The target is arsenate reductase from Bacteroidota.

Target sequence: MGKTELITIYHNQSCSKSCNALEVLKQSGKTYEVVEYLADVPTIEDLKTIVAKLKCKPHELIRTNEKVYIAQFKGKDLTDEEWIVAMHENPILIQRPILITRDKGIIARTPEALDNFQKS

Starting nanobody sequence: EVQLLESGGGEVQPGGSLRLSCAASGFPISNYINSWYRQAPGKQREWVSTIFPKGFTAYAESVKGRFTISRDNAKNTLYLQMSSLRAEDTAVYYCATRPPYYDGGYYYNKKYWGQGTLVTVKP

This is the structural model for those sequences.
């Protein structure tokens, strides 16, 4: 019952890597919450916090295989702020799963990334 | 001091067309990210289209190919040209705007809304 750091997972039930990461969290004994980001769309501030904790540029969070990206965003010269708006308006663009704590974040698409996140 | 006023809503037959206008004051529309949203009775407000400061546009899949967002910088007015209208397009349409710059302040997180204009597509 000691102090527990909360992990937030931005989850998509249709994504096997997201489901795998959630299962690892369920078995870890750590305190976590699940955000189904397609239903509970991250705010602009949420996305700014996410990219800051990921230590990445907003465009690096974009899923470039999505039809909406290919049809409407590919090759466009958007600023960092404009990419955050694009993800807010089109949350299917957001790479997943994302694990966030108070001071860090990862895109947990591999077992190695997930293991490293849990050890730090 | 940012103000948005929508107009151009009304009743229309299926397959018809309407042009919505959003007159902006207190800021130059060309410097902001400008969007149309809509809310059907009993539904959540949903995104329709955005025009970015450099003129790039994007559309929700449900309206792509039927709706066109545009602006007239001289008149400081945002438009939504709607064609091939369907019953499911019936909604209150809102314009919204956000500054594209971040100064660590209020404007980055603030979306300004108009009052809305009703579009009814008859059954």
């Amino acid at each position: 019952m000691g102090k527990t750091e909360l992990i937030t997972i931005y989850h998509n039930q249709s994504c096997s890597k997201s489901c795998n990461a959630l299962e690892v969290l369920k078995q870890s004994g750590k305190t976590y919450e699940v955000v189904e980001y397609l239903a509970d769309v991250p705010t602009i501030e949420d996305l700014k916090t996410i990219v800051a904790k990921l230590k990445c540029k907003p465009h690096e969070l974009i899923r470039t295989n999505e039809k909406v990206y290919i049809a409407q965003f590919k090759g466009k010269d958007l600023t960092d702020e404009e990419w955050i708006v694009a993800m807010h308006e089109n949350p299917i663009l957001i790479q997943r799963p994302i694990l966030i704590t108070r001071d860090k974040g990862i895109i947990a698409r591999t077992p190695e990334a997930l293991d490293n996140f849990q050890k730090s | 001091e940012v103000q948005l006023l929508e107009s151009g809503g009304g009743e229309v037959q299926p397959g018809g067309s309407l042009r919505l206008s959003c007159a902006a004051s207190g800021f130059p529309i060309s410097n902001y990210i400008n969007s149309w949203y809509r809310q059907a009775p009993g539904k959540q407000r949903e995104w329709v289209s955005t025009i970015f400061p450099k003129g790039f546009t994007a559309y929700a899949e449900s309206v792509k190919g039927r709706f066109t967002i545009s602006r007239d910088n001289a008149k400081n007015t945002l438009y939504l040209q709607m064609s091939s209208l369907r019953a499911e397009d019936t909604a209150v349409y809102y314009c919204a705007t956000r500054p594209p710059y971040y100064d660590g302040g209020y404007y980055y997180n603030k979306k300004y809304w108009g009052q809305g204009t009703l579009v009814t597509v008859k059954p």

All structures and outcomes described here are computed predictions, and none has been checked by experiment.

The first variant puts asparagine in place of the nanobody's Ser35 and lysine in place of its Tyr59 (numbering is sequential along each chain, with no antibody scheme). The pair is predicted to be strongly deleterious. In the starting design, Ser35 in CDR1 hydrogen-bonds to the target's Glu89, and Tyr59 in CDR2 makes a backbone hydrogen bond with the target's Gln72. The variant has no reliable binding position. Asparagine may be too large for the serine's spot, but either change could be responsible. The starting design remains the incumbent, the best so far, on which the next variant is built.

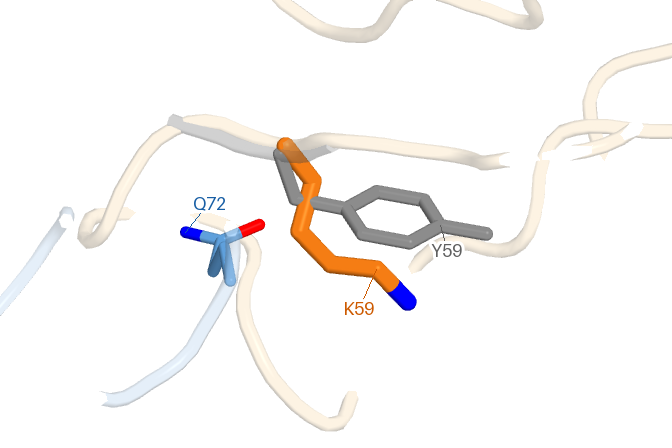
Lysine in place of Tyr59 beside the target's Gln72, overlaid on the incumbent's pose, with the old side chain in gray, the new one in orange and the target in blue. The close-ups each come from a single predicted structure, whose polar contacts are dashed; some don't hold up in repeat predictions, and the text doesn't count them.

Next come valine in place of Phe56 in CDR2 and aspartate in place of Tyr102 in CDR3. The modelled interface deteriorates sharply. Phe56 rests against the target's Lys76 and Leu78 in the incumbent, whereas Tyr102 has no lasting contact. With both changed, the nanobody cannot be placed with confidence. Losing the Phe56 ring is the likelier cause, since valine covers less surface, though the aspartate may contribute.

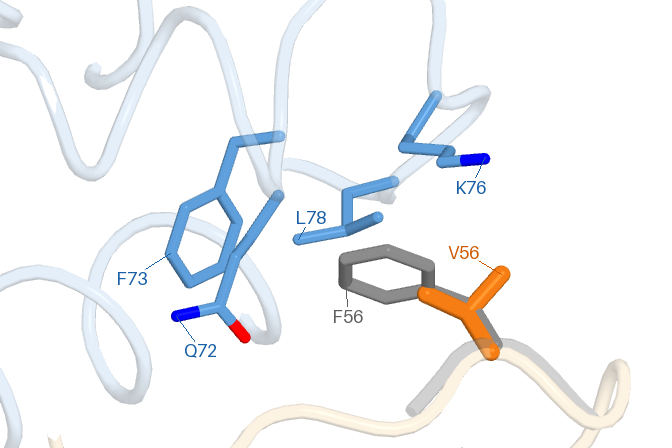
Valine in place of Phe56, overlaid on the incumbent's pose, with the target's Gln72, Phe73, Lys76 and Leu78.

Glutamate in place of Phe56, on its own, is predicted to be highly deleterious. The packing against the target's Lys76 and Leu78 gives way to an uncertain pose. An acid might seem a natural partner for Lys76, but much of a lysine side chain is hydrocarbon, and together with the leucine it probably offers a surface better suited to a nonpolar ring.

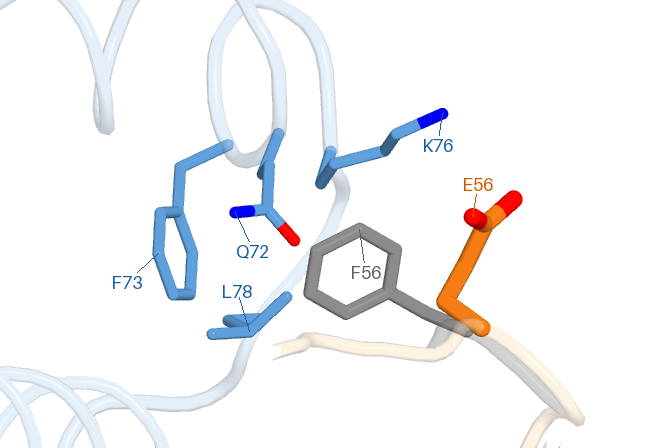
Glutamate in place of Phe56, superimposed on the incumbent's pose, near the target's Gln72, Phe73, Lys76 and Leu78.

With proline in place of Tyr108 in CDR3, the modelled interface deteriorates severely. The tyrosine lies against the target's Lys48 and Glu81, while the proline variant finds no dependable docking position. Proline restricts the backbone and has no amide hydrogen to donate, so it may distort the loop as well as remove the ring's contacts.

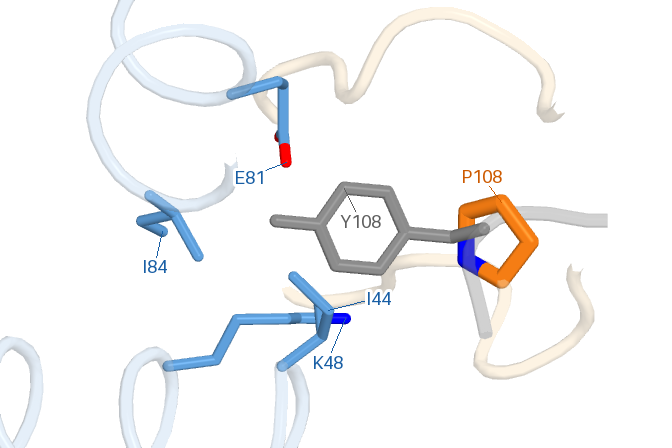
Proline in place of Tyr108, overlaid on the incumbent's pose, with the target's Ile44, Lys48, Glu81 and Ile84.

Two neighbours in CDR2 change together: glycine in place of Ala58 and glutamine in place of Tyr59. The predicted effect is strongly deleterious. In the incumbent, Ala58 sits against the target's Phe73 and Tyr59 has its backbone hydrogen bond with the target's Gln72; the variant yields no convincing complex. Glycine removes a nonpolar methyl group and loosens the chain, and glutamine may support the local structure less well than tyrosine. Their shares cannot be separated.

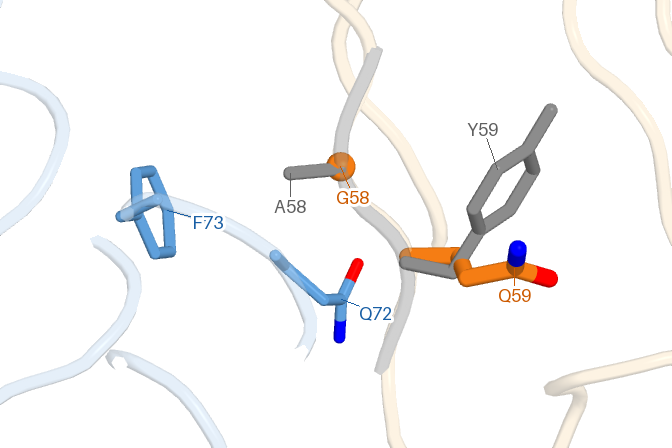
Glycine in place of Ala58 and glutamine in place of Tyr59, laid over the incumbent's pose, beside the target's Gln72 and Phe73.

Histidine in place of Tyr108 is predicted to be beneficial. The smaller ring only grazes the target's Lys48 and Glu81, where tyrosine packs against them, but the nanobody's neighbouring Tyr107 now settles onto Lys48. The gain may therefore come from a small rearrangement of the loop. It also suggests that proline's problem at this position lies more in the backbone than in the missing tyrosine. This variant becomes the incumbent, and His108 is carried forward.

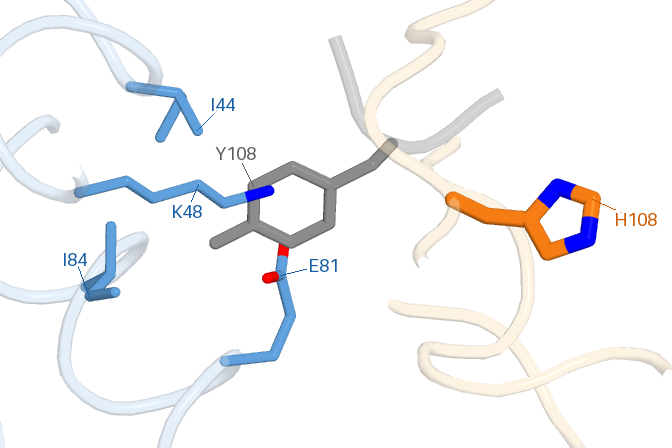
Histidine in place of Tyr108, with the target's Ile44, Lys48, Glu81 and Ile84.

The following variant has tyrosine in place of Lys54 in CDR2, and the modelled interface deteriorates greatly. Lys54 forms a salt bridge with the target's Asp77, and with tyrosine there the nanobody's position becomes uncertain. A tyrosine can donate a hydrogen bond but carries no positive charge, so the charge pairing probably helps hold CDR2 against this target loop.

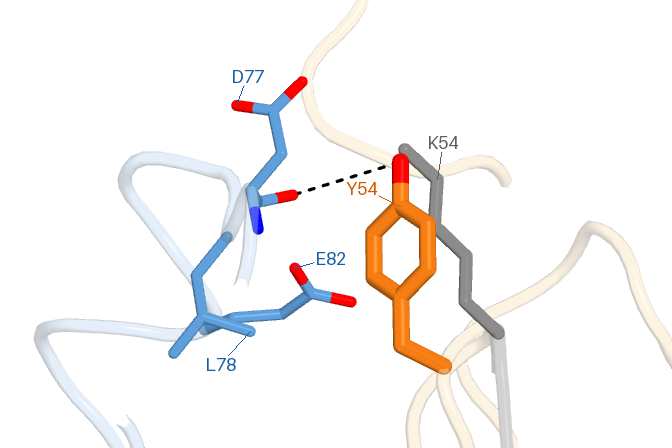
Tyrosine in place of Lys54, near the target's Asp77, Leu78 and Glu82.

Putting glutamine in place of Phe56 is predicted to be highly deleterious. In the current incumbent, the ring spreads across the target's Lys76, Asp77 and Leu78; with glutamine, no trustworthy pose emerges. Because glutamine is uncharged, the earlier glutamate result is unlikely to be a matter of charge alone. Both point to a need for a broad, nonpolar face.

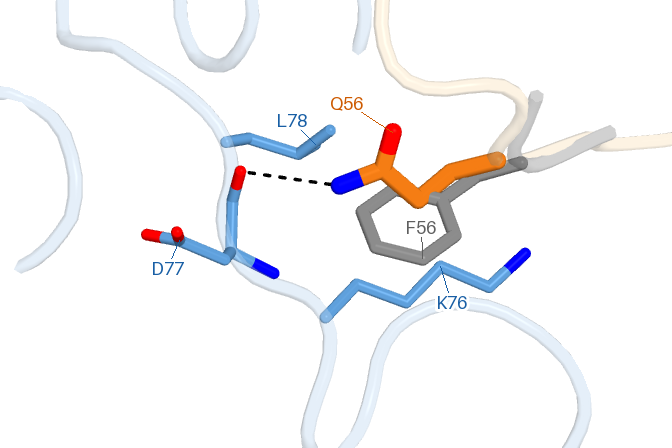
Glutamine in place of Phe56, beside the target's Lys76, Asp77 and Leu78.

Leucine in place of Phe52 in CDR2 is combined with aspartate in place of Tyr107 in CDR3. The modelled interface deteriorates badly. Phe52 normally nestles among the target's Phe73, Leu78 and Glu82, and Tyr107 leans on the target's Lys48. The variant lacks both rings and has no well-defined placement. Any attraction between the new aspartate and Lys48 appears insufficient to compensate, although this pair cannot show which change costs more.

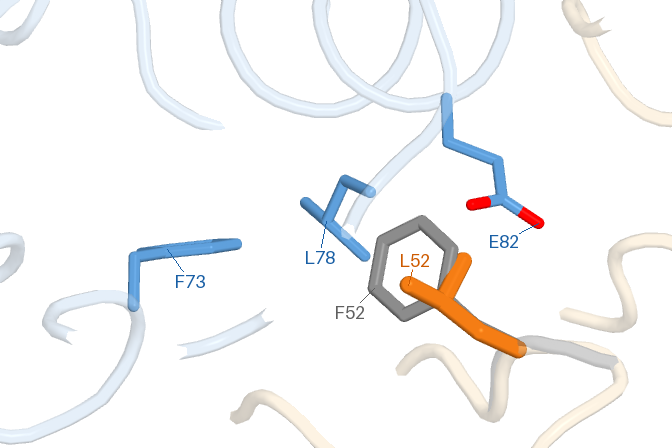
Leucine in place of Phe52, overlaid on the incumbent's pose, with the target's Phe73, Leu78 and Glu82.

Another pairing, aspartate in place of Phe56 and glutamine in place of Tyr107, is predicted to be strongly deleterious. The incumbent's rings cover the target's Lys76 to Leu78 stretch and its Lys48 respectively, and without them the pose is unresolved. Aspartate would bring a negative charge close to the target's Asp77 while offering little nonpolar surface. That fits the other results at position 56, though glutamine at 107 may add to the loss.

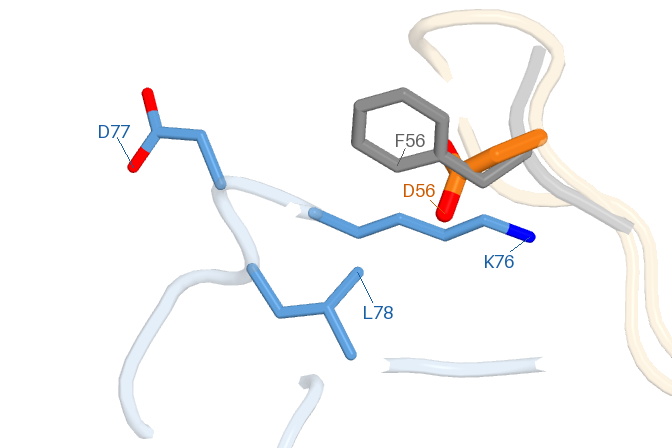
Aspartate in place of Phe56, superimposed on the incumbent's pose, near the target's Lys76, Asp77 and Leu78.

Within CDR3, the next variant carries serine in place of Pro100 and histidine in place of Tyr102. The modelled interface improves. Pro100 has no consistent contact with the target, but Ser100 lies against the target's Glu82 and hydrogen-bonds to it. Position 102 makes no sustained contact before or after. A small hydrogen-bond donor beside a carboxylate is a plausible source of the gain, but an indirect effect of the histidine cannot be excluded. Both changes join His108 in the new incumbent.

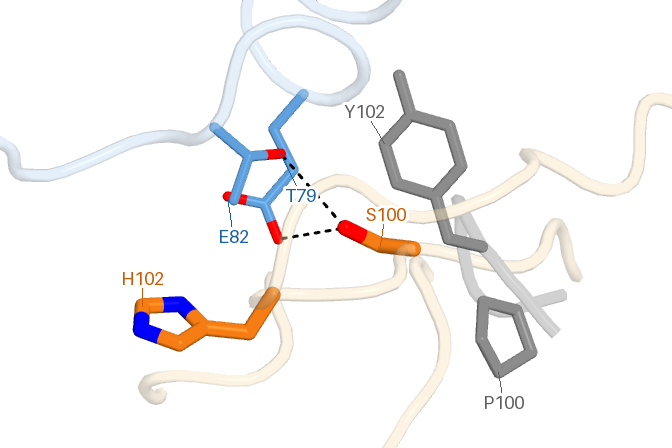
Serine in place of Pro100 and histidine in place of Tyr102, with the target's Thr79 and Glu82.

Glutamine in place of Thr57 in CDR2, together with tyrosine in place of Ser100, is predicted to be deleterious. Either residue at 57 only brushes the target's Gln72. At 100, the serine's hydrogen bond and packing with the target's Glu82 disappear, and tyrosine finds no stable contact instead. The nanobody's Pro53 also loses its packing on Glu82. This suggests that the bulky ring fits poorly here, although its effect is not isolated. The incumbent keeps Thr57 and Ser100.

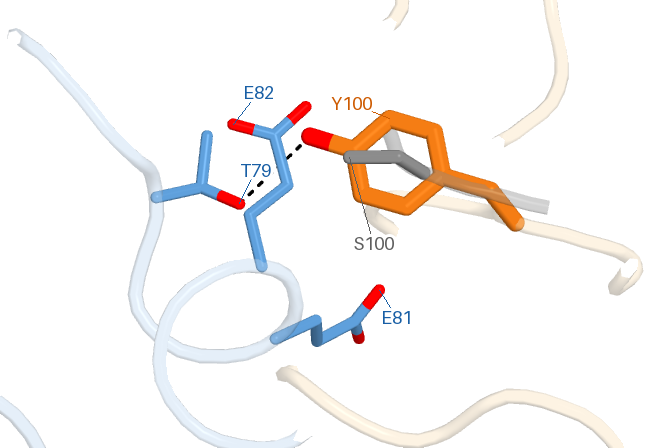
Tyrosine in place of Ser100, near the target's Thr79, Glu81 and Glu82.

With valine in place of Pro53 in CDR2, the modelled interface improves. Valine keeps the proline's packing against the target's Glu82 and adds a backbone hydrogen bond to it. The likely reason is that valine has the backbone NH that proline lacks, a good partner for a carboxylate. Elsewhere, the hydrogen bond between the nanobody's Asn109 and the target's Glu45 is lost, apparently at an affordable cost. Val53 is carried forward in the new incumbent.

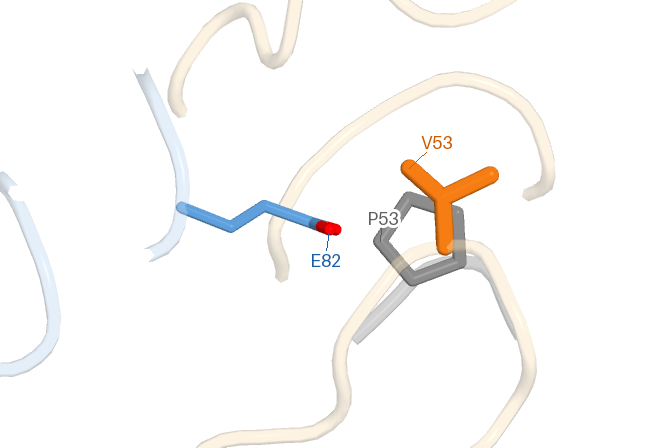
Valine in place of Pro53, beside the target's Glu82.

Arginine in place of Pro99 and asparagine in place of Ser100, both in CDR3, are together predicted to be strongly deleterious. In the incumbent, Pro99 lightly touches the target's Glu81, and Ser100 by now only skims its Thr79, Glu81 and Glu82. Arg99 finds no steady partner, while Asn100 rests on Glu81. The nanobody's Arg98 and Asn109 also gain packing on the target's Ile44, and its Tyr107 on the target's Lys48. These contacts do not explain the outcome, which shows that added contacts need not mean a better design.

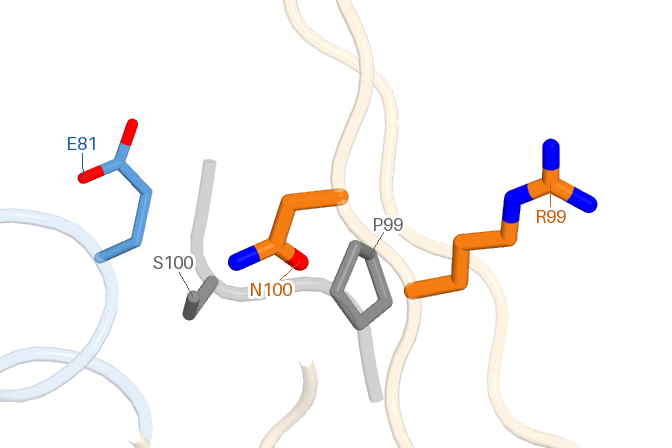
Arginine in place of Pro99 and asparagine in place of Ser100 near the target's Glu81, with the incumbent laid onto the variant's pose.

Leucine in place of Phe52 now appears alone, and the modelled interface deteriorates sharply. Phenylalanine contacts the target's Phe73, Leu78 and Glu82, whereas the leucine variant cannot be docked with any certainty. This change is thus enough to cause a large predicted loss without any change at Tyr107. Since leucine is also hydrophobic, the site seems to need the size or flat shape of the aromatic ring.

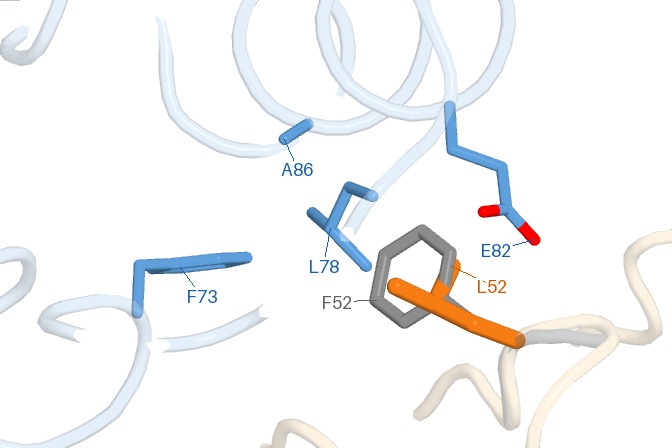
Leucine in place of Phe52, overlaid on the incumbent's pose, with the target's Phe73, Leu78, Glu82 and Ala86.

Methionine in place of Ile33 in CDR1 comes with glycine in place of Ala58. The combination is predicted to be highly deleterious. In the incumbent, Ile33 presses on the target's Glu82 and Val85, and Ala58 on its Phe73. Neither replacement keeps a lasting contact, the nanobody shifts position, and its framework residue Lys64 leaves the target's Gln72. The compact originals may help seat the nanobody, but neither change is tested alone.

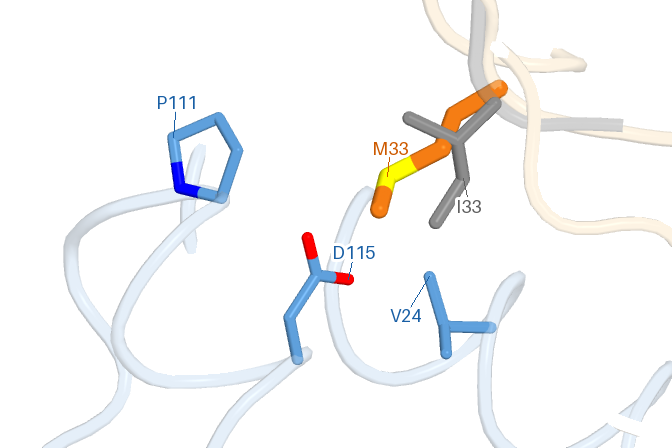
Methionine in place of Ile33, with the target's Val24, Pro111 and Asp115 and the incumbent laid onto the variant's pose.

With arginine in place of Tyr59, the modelled interface deteriorates severely. The incumbent has a backbone hydrogen bond from this position to the target's Gln72, while the variant has no reliable pose. Arginine could in principle make the same bond, so that contact alone does not account for the result. The tyrosine ring may help hold the local structure in shape, which would also fit the variants carrying lysine or glutamine here.

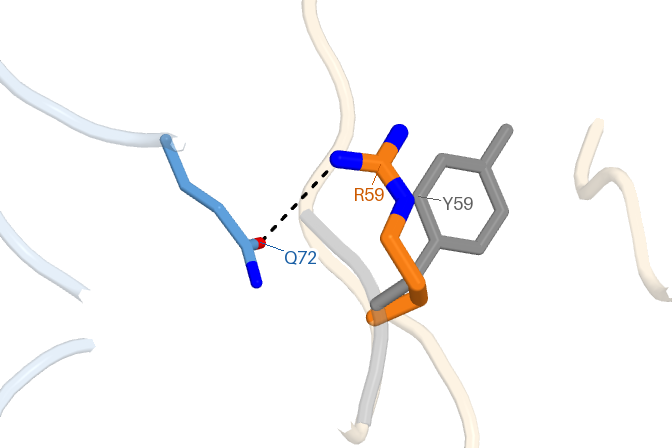
Arginine in place of Tyr59, beside the target's Gln72.

The best design overall has valine in place of Pro53, serine in place of Pro100, histidine in place of Tyr102 and histidine in place of Tyr108. Relative to the start, these changes are together predicted to be strongly beneficial, and the interface is modelled with confidence.

Final nanobody sequence: EVQLLESGGGEVQPGGSLRLSCAASGFPISNYINSWYRQAPGKQREWVSTIFVKGFTAYAESVKGRFTISRDNAKNTLYLQMSSLRAEDTAVYYCATRPSYHDGGYYHNKKYWGQGTLVTVKP

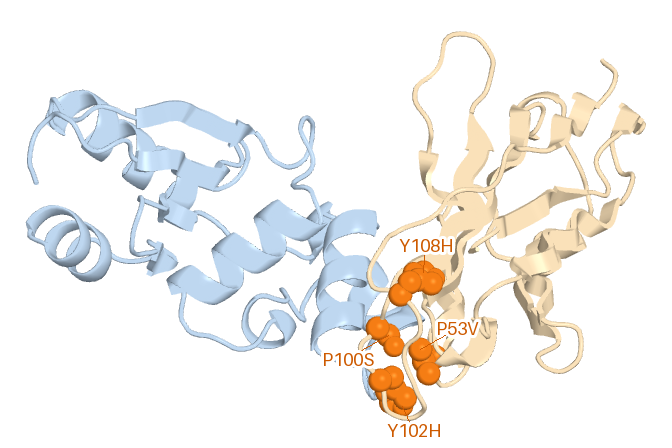
The whole final complex, with the target in pale blue, the nanobody in pale orange and the side chains that differ from the start as orange spheres.

Against this target, the predictions favor a binder whose CDR2 supplies aromatic surface and a well-placed positive charge. That means Phe52 against the target's Phe73, Leu78 and Glu82, Phe56 across its Lys76 to Leu78 loop, and Lys54 paired with its Asp77. They also favor keeping Tyr59 by the target's Gln72, and compact nonpolar side chains at Ala58 and Ile33, against its Phe73 and Val85 respectively, although the evidence for those last two comes from paired changes.

The target's glutamates appear to want hydrogen-bond donors. Its Glu89 is held by the nanobody's Ser35, Tyr37, Trp47 and Thr50 and by a salt bridge from Arg98, a network these variants leave mostly untested. Its Glu82 suits a non-proline backbone at nanobody position 53, with a small polar residue apparently preferred at 100. In CDR3, the final design rests Tyr101 on the target's Glu81, and histidine is favored over tyrosine at 108.

The predictions argue against trading the Phe52 and Phe56 rings for smaller or polar side chains, removing the charge at 54, replacing Tyr59 with long polar residues or putting proline at 108. More tentatively, they also disfavor glycine at 58 and larger side chains at 100.